Biochemist: How does a nanobody grip a patch that mixes lysine and arginine with acidic side chains and exposed backbone? The target is a PRC-barrel domain-containing protein from Halobacteria, possibly just one domain of it.

Target sequence: MCATFTAEDEGKDVVNDNGDQIGIVTEVDAGTAYVDPDPNVTDTFKSQLGWGDADEEAYPLDENNVKAVTDREIRLKRL

Starting nanobody: QVQLQESGGGLVQPGGSLRLSCAASGSISNFDEMGWYRQAPGKQREQVATITRGGSTDYADSVKGRFTISRDNAKNTVYLQMNSLKPEDTAVYYCNADNFGLPPGLSDSWGQGTQVTVSS

Structural biologist: The structures and binding outcomes here all come from computation, not measurement. Numbering is sequential along each chain, with no antibody scheme. The binder's framework residues R45 and Q47 pair backbones with target V69, in a strand. From the binder's CDR3 loop, N96, D98 and D108 meet target K67, while F100, P104 and S107 lie against target R78.

Biochemist: What does D108E do in CDR3?

Structural biologist: It is predicted to be neutral. Glutamate reaches one methylene farther than aspartate but makes the same salt bridge with target K67, so the pairing seems to tolerate either length. The starting nanobody remains the best design so far.

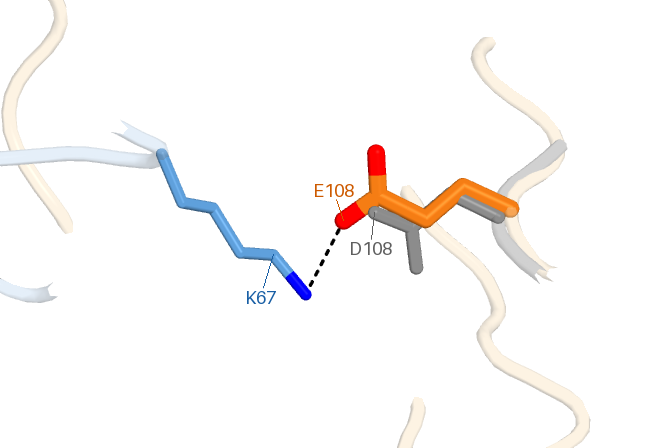
D108E beside target K67, with the old side chain gray, the new one orange and the target blue. Dashes in these pictures mark polar contacts in a single prediction; the text follows the consensus of the predictions, so the two can differ.

Biochemist: And L102V with D108Y?

Structural biologist: The predicted effect is negative, and neither is kept. Originally, binder L102 makes a backbone hydrogen bond to target R78, and D108 pairs with target K67. The variant cannot be placed reliably, so its contacts are unknown. Losing the carboxylate is a plausible cost, though valine may contribute.

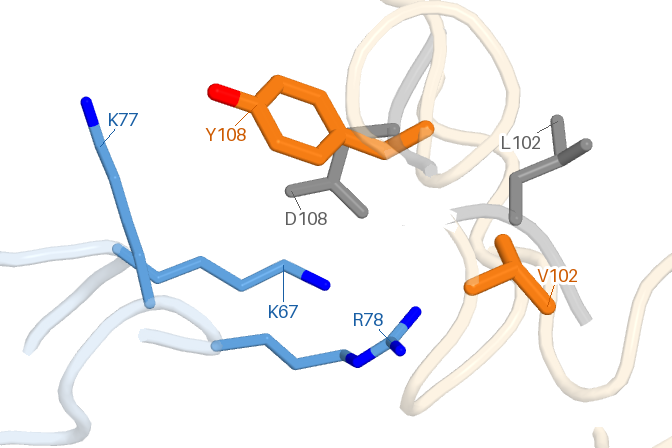
L102V and D108Y laid onto the earlier design's pose, near target K67, K77 and R78.

Biochemist: What about S107G?

Structural biologist: The prediction is essentially unchanged, so serine stays. Glycine gives up most of serine's contact with target R78. The binder also loses D98's salt bridge to target K67 and F100's backbone hydrogen bond to R78, but its D61 gains a salt bridge to target R72, which may compensate.

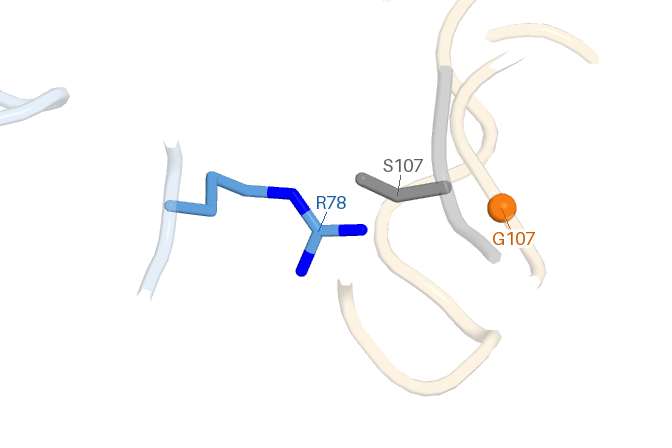
S107G beside target R78.

Biochemist: How does F100V with D108N fare?

Structural biologist: That design is far less likely to bind, by the model, and is dropped. Valine removes the ring that lay against target R78, and asparagine removes the charge that paired with target K67. Either loss could matter, and there is no trustworthy arrangement of the new complex to consult.

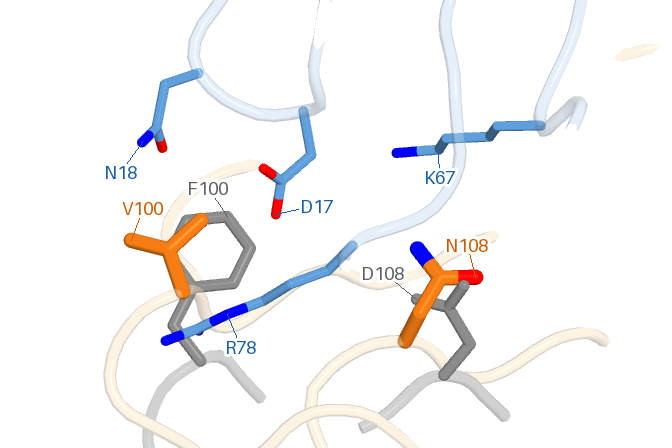
F100V and D108N with target D17, N18, K67 and R78.

Biochemist: And F100R with P104A?

Structural biologist: The pair is predicted to be beneficial, giving a new best design so far. Phenylalanine rested against target R78. Arginine keeps the backbone hydrogen bond there and reaches another target loop, forming a salt bridge with D17 and hydrogen bonds to D17's backbone and to N18. Alanine retains proline's contact with target R78 but loses L79. Arginine's long, hydrogen-donating side chain plausibly explains the gain, although the substitutions are not separated here.

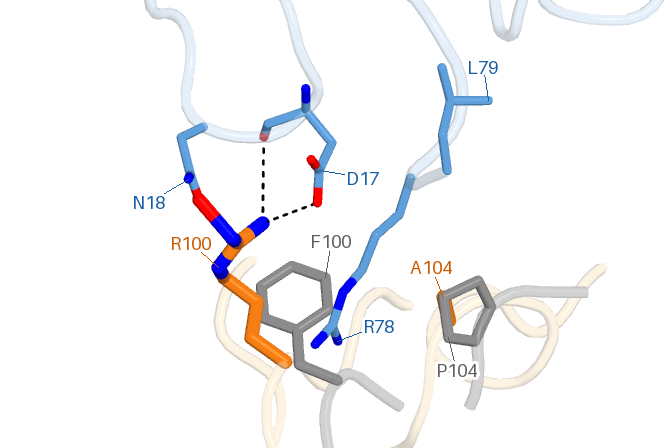
F100R and P104A with target D17, N18, R78 and L79.

Biochemist: From there, what do N96Q and S107Q do?

Structural biologist: Their predicted effect is negative, so both are discarded. Binder Q107 gains packing and a hydrogen bond with target R78, which serine now only grazes. But Q96 loses asparagine's hydrogen bond to target K67. The backbone bonds from binder R100 and L102 to R78 also go, as does binder E33's salt bridge to target R75. Those losses apparently outweigh the local gain.

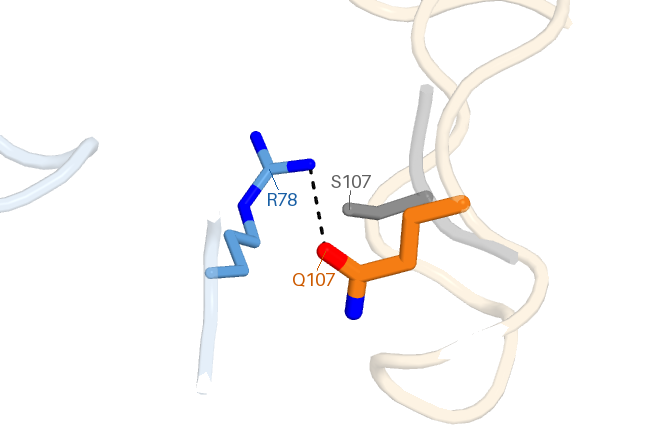
S107Q beside target R78.

Biochemist: What about D108H?

Structural biologist: It is predicted to be strongly deleterious, and aspartate stays. Histidine cannot supply the negative charge that paired with target K67. No dependable binding geometry emerges, but this single substitution shows that position 108 matters in the model, probably through that salt bridge.

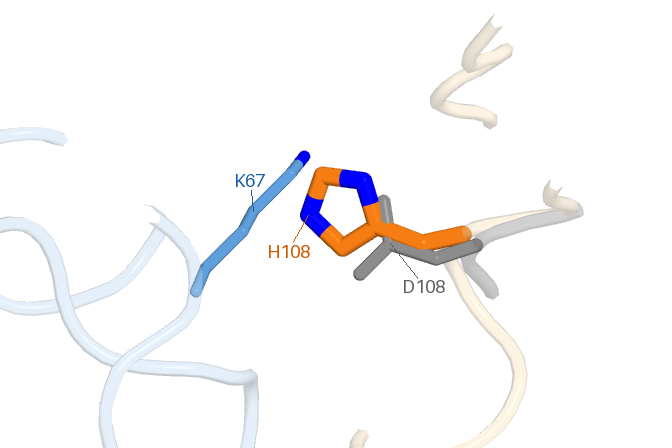
D108H laid onto the earlier design's pose, beside target K67.

Biochemist: And L102Q with P103G?

Structural biologist: Together they are predicted to be neutral and are not carried forward. Binder position 102 loses its backbone hydrogen bond to target R78, while 103 only brushes R78 before and after. Binder R100 loses its salt bridge to target D17 and its hydrogen bond to N18. Framework changes may offset this: G42 gains a backbone hydrogen bond to target T4, and E46 no longer sits near the like charge of target D71.

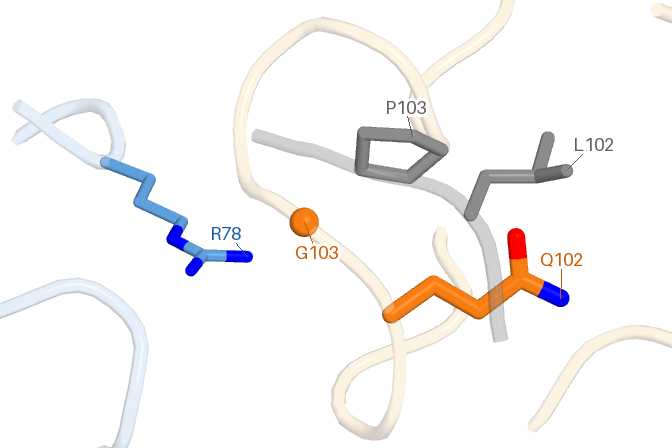
L102Q and P103G near target R78, with the old binder laid onto the new pose.

Biochemist: How about N96Q with L102A?

Structural biologist: The model makes this design less likely to bind, so it is set aside. Again Q96 loses the hydrogen bond to target K67, and A102 loses the backbone bond to target R78. Glutamine offers the same amide as asparagine, so its extra length may be a poor fit, though it never appears alone.

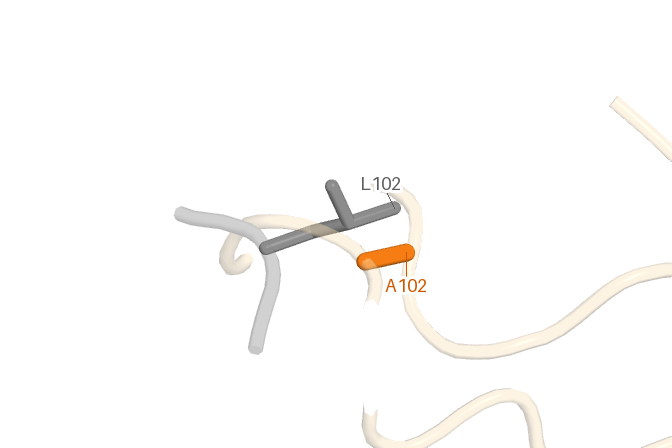
L102A, with no target residue close enough to be drawn.

Biochemist: What does S107N do?

Structural biologist: The predicted effect is positive, and N107 joins R100 and A104 in the best design so far. Asparagine settles against target R78, which serine scarcely reached, and binder A104 gains contact with target L79. A slightly larger polar side chain seems to fill the space beside the target's arginine.

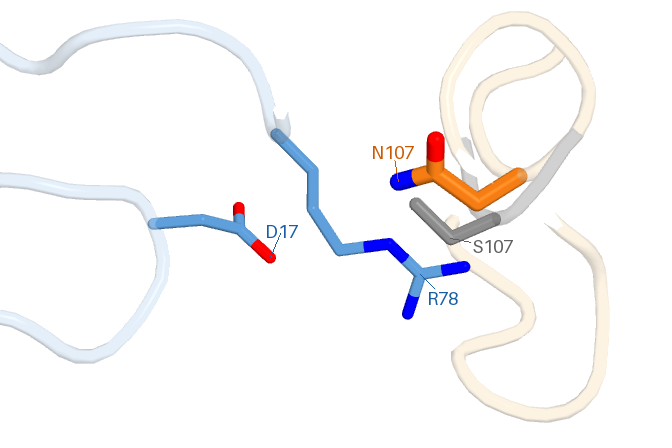
S107N with target D17 and R78.

Biochemist: And D98E with L102K?

Structural biologist: This design is more likely to bind, by the model, and becomes the best design so far. Binder position 98 remains marginal, skimming target K67 and now D17, while K102 keeps leucine's backbone hydrogen bond to target R78. Binder D108 gains packing against K67, but R100 loses its salt bridge to target D17. These contacts do not clearly explain the improvement.

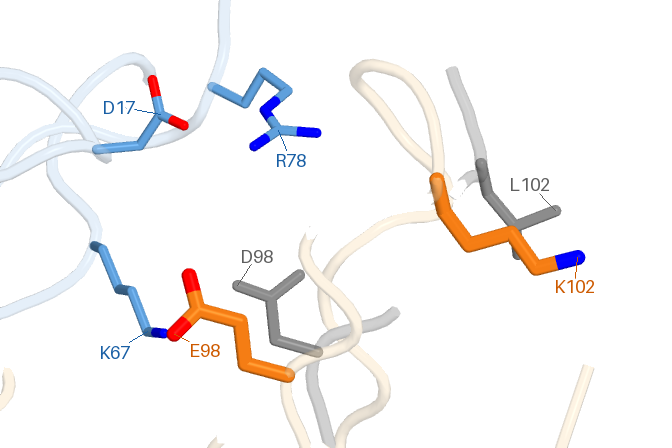
D98E and L102K with target D17, K67 and R78.

Biochemist: What happens with N96L and R100Q?

Structural biologist: The predicted effect is strongly negative, and neither is kept. Leucine cannot reproduce N96's hydrogen bond to target K67. Glutamine is uncharged and shorter than the arginine that bonded to target N18 and the backbone of D17. Both are plausible costs, but the variant's placement is too uncertain to tell.

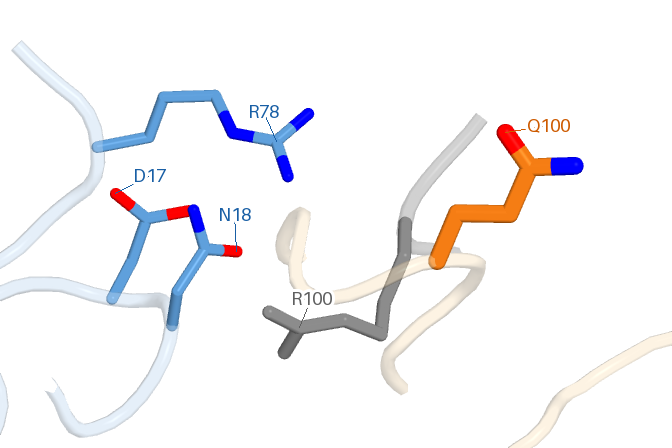
R100Q laid onto the earlier design's pose, near target D17, N18 and R78.

Biochemist: And N96D with N107H?

Structural biologist: The combination is predicted to be highly deleterious and is dropped. Binder D96 turns the hydrogen bond with target K67 into a salt bridge, which looks attractive. However, H107 gives up the contact with target R78, and binder R100 loses its bond to target D17's backbone and approaches the positive target R75. An added salt bridge does not guarantee a better interface.

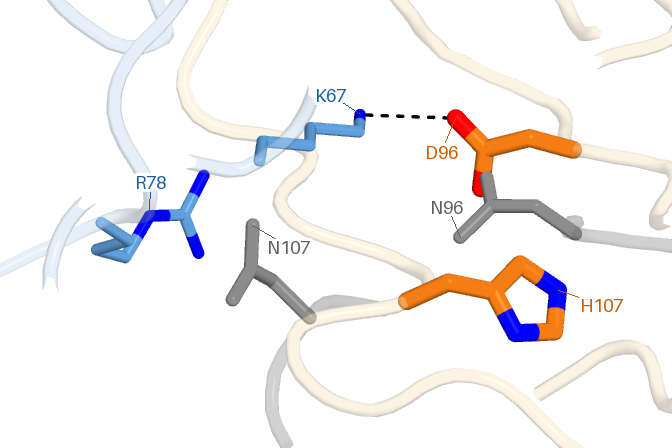
N96D and N107H with target K67 and R78.

Biochemist: What about N107S?

Structural biologist: Returning to serine has a large negative predicted effect, so asparagine stays. Serine hardly reaches target R78, binder D108 loses its packing against target K67, and binder R100 comes near the like charge of target R75. This agrees with the earlier gain from S107N and suggests that asparagine helps position the surrounding loop.

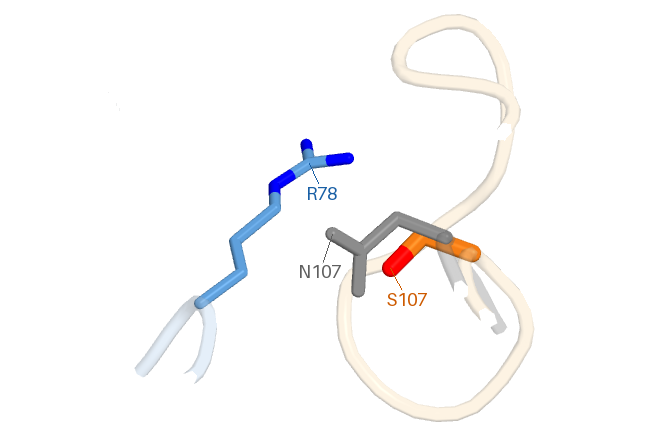
N107S beside target R78.

Biochemist: How do N96Q and R100E fare?

Structural biologist: By the model, binding becomes far less likely, and both are rejected. No reliable complex is predicted. Glutamate would put a negative charge near target D17 and cannot donate arginine's hydrogen bonds, while glutamine may again disrupt the bond from binder position 96 to target K67.

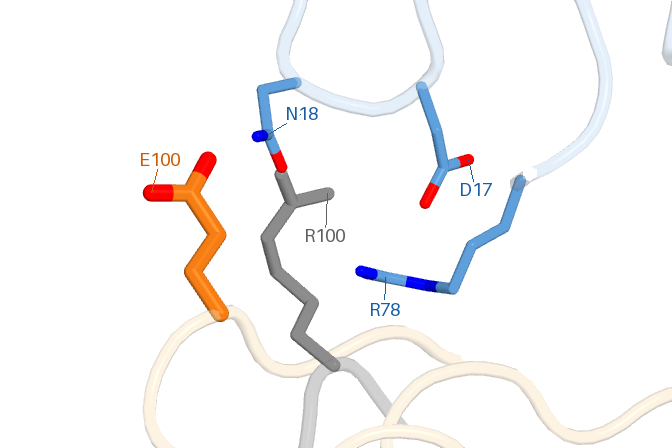
R100E with target D17, N18 and R78.

Biochemist: And R100L?

Structural biologist: Leucine is predicted to be strongly deleterious and is not adopted. It preserves the backbone hydrogen bond to target R78 but loses the contacts with target D17 and N18, and binder D108 no longer nestles against target K67. This isolates position 100 and suggests that hydrophobic bulk cannot replace arginine's polar tip.

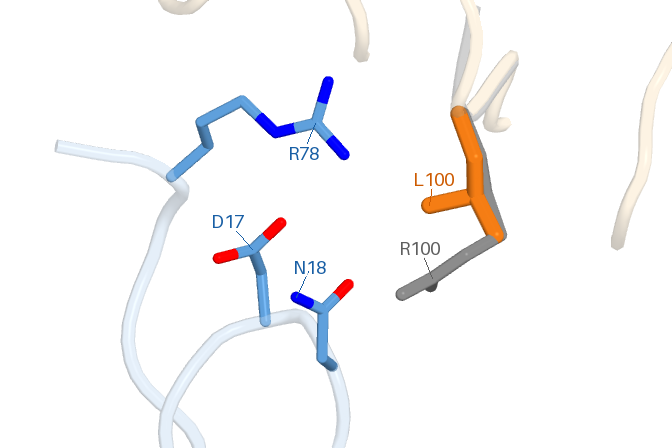
R100L with target D17, N18 and R78.

Biochemist: What about R100N?

Structural biologist: Its predicted effect is strongly negative, so arginine stays. Asparagine makes only glancing contact with target D17 and N18. Binder K102 loses its backbone bond to target R78, and framework contacts with target T4 loosen, although binder E33 regains a salt bridge to target R75. Polarity without reach appears insufficient.

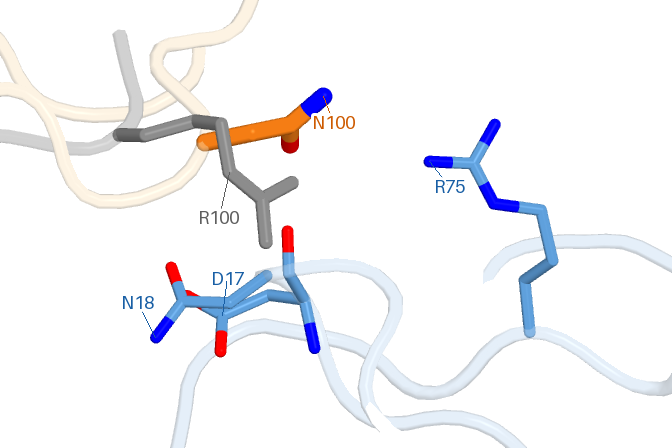
R100N near target D17, N18 and R75, with the old binder laid onto the new pose.

Biochemist: And E98S with D108K?

Structural biologist: That design is much less likely to bind, by the model, and is discarded. Binder E98 had little direct contact, whereas D108 lay against target K67 in a salt bridge. Lysine facing lysine is the obvious suspect, but the variant has no dependable placement, and both acids are removed at once.

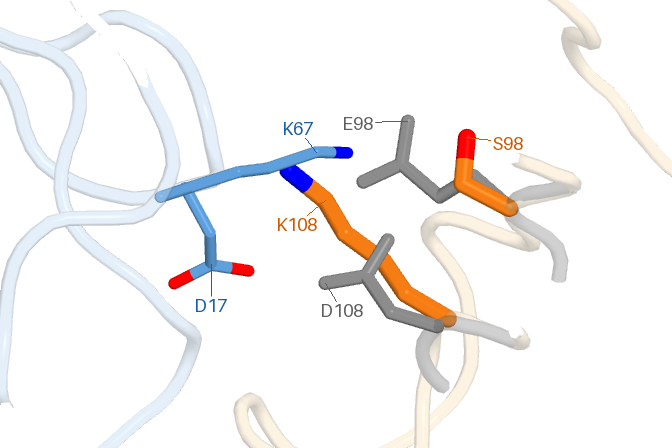
E98S and D108K laid onto the earlier design's pose, near target D17 and K67.

Biochemist: What do N107R and D108P do?

Structural biologist: They are predicted to be severely deleterious, leaving the best design so far unchanged. Arginine would bring positive charge to where asparagine rested against target R78. Proline removes the partner for target K67 and constrains the backbone. These remain inferences, since the model cannot settle on how this variant sits.

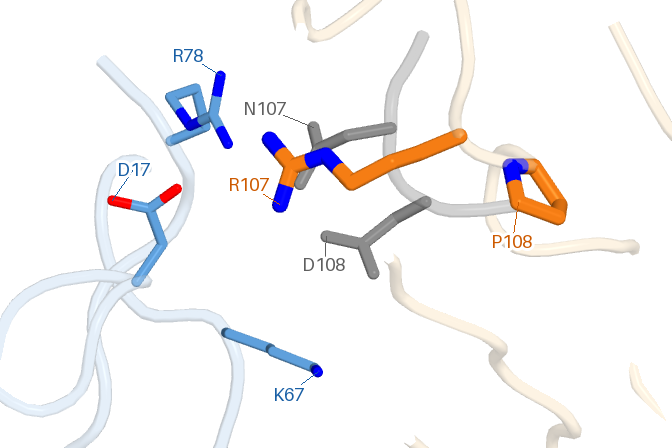
N107R and D108P with target D17, K67 and R78.

Biochemist: Which design is best overall?

Structural biologist: The one carrying D98E, F100R, L102K, P104A and S107N. It is predicted to be far more likely to bind than the starting nanobody, with moderate confidence in its modelled interface.

Final sequence: QVQLQESGGGLVQPGGSLRLSCAASGSISNFDEMGWYRQAPGKQREQVATITRGGSTDYADSVKGRFTISRDNAKNTVYLQMNSLKPEDTAVYYCNAENRGKPAGLNDSWGQGTQVTVSS

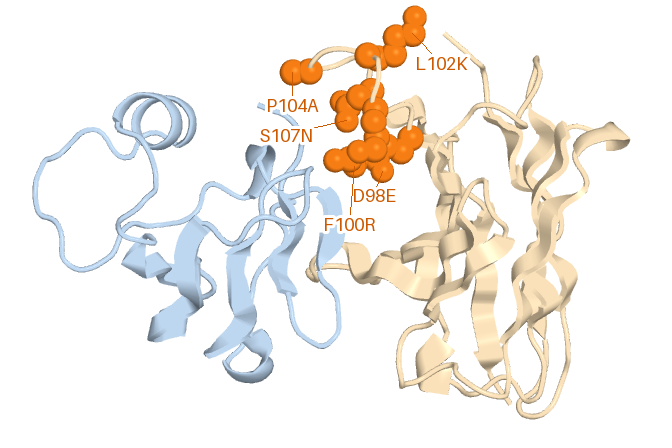
The whole final complex, with the target pale blue, the binder pale orange and side chains that differ from the start as orange spheres.

Biochemist: So what does this target want from a binder?

Structural biologist: The predictions favor a polar CDR3 fitted around target K67, R78 and the D17–N18 loop. Beneath it, binder R45 and Q47 pair with target V69's backbone, binder Q44 lies against target A3 through F5, and binder Y37 and W110 flank K67. These framework positions are never varied, so their preferences are unknown.

In CDR3, the predictions favor an acid at 108 for target K67, with aspartate and glutamate comparable in the starting design. They favor arginine at 100 to reach target D17 and N18, and asparagine at 107 against target R78. Asparagine also seems preferred at 96, though its replacements always come with another substitution. E98, K102 and A104 belong to favorable pairs, with their individual contributions unresolved.

The predictions argue against removing or reversing the charge at 108, against shorter, hydrophobic or acidic replacements for arginine at 100, and against shrinking asparagine at 107 to serine. At this site, side-chain length and hydrogen-bond geometry appear to matter alongside charge.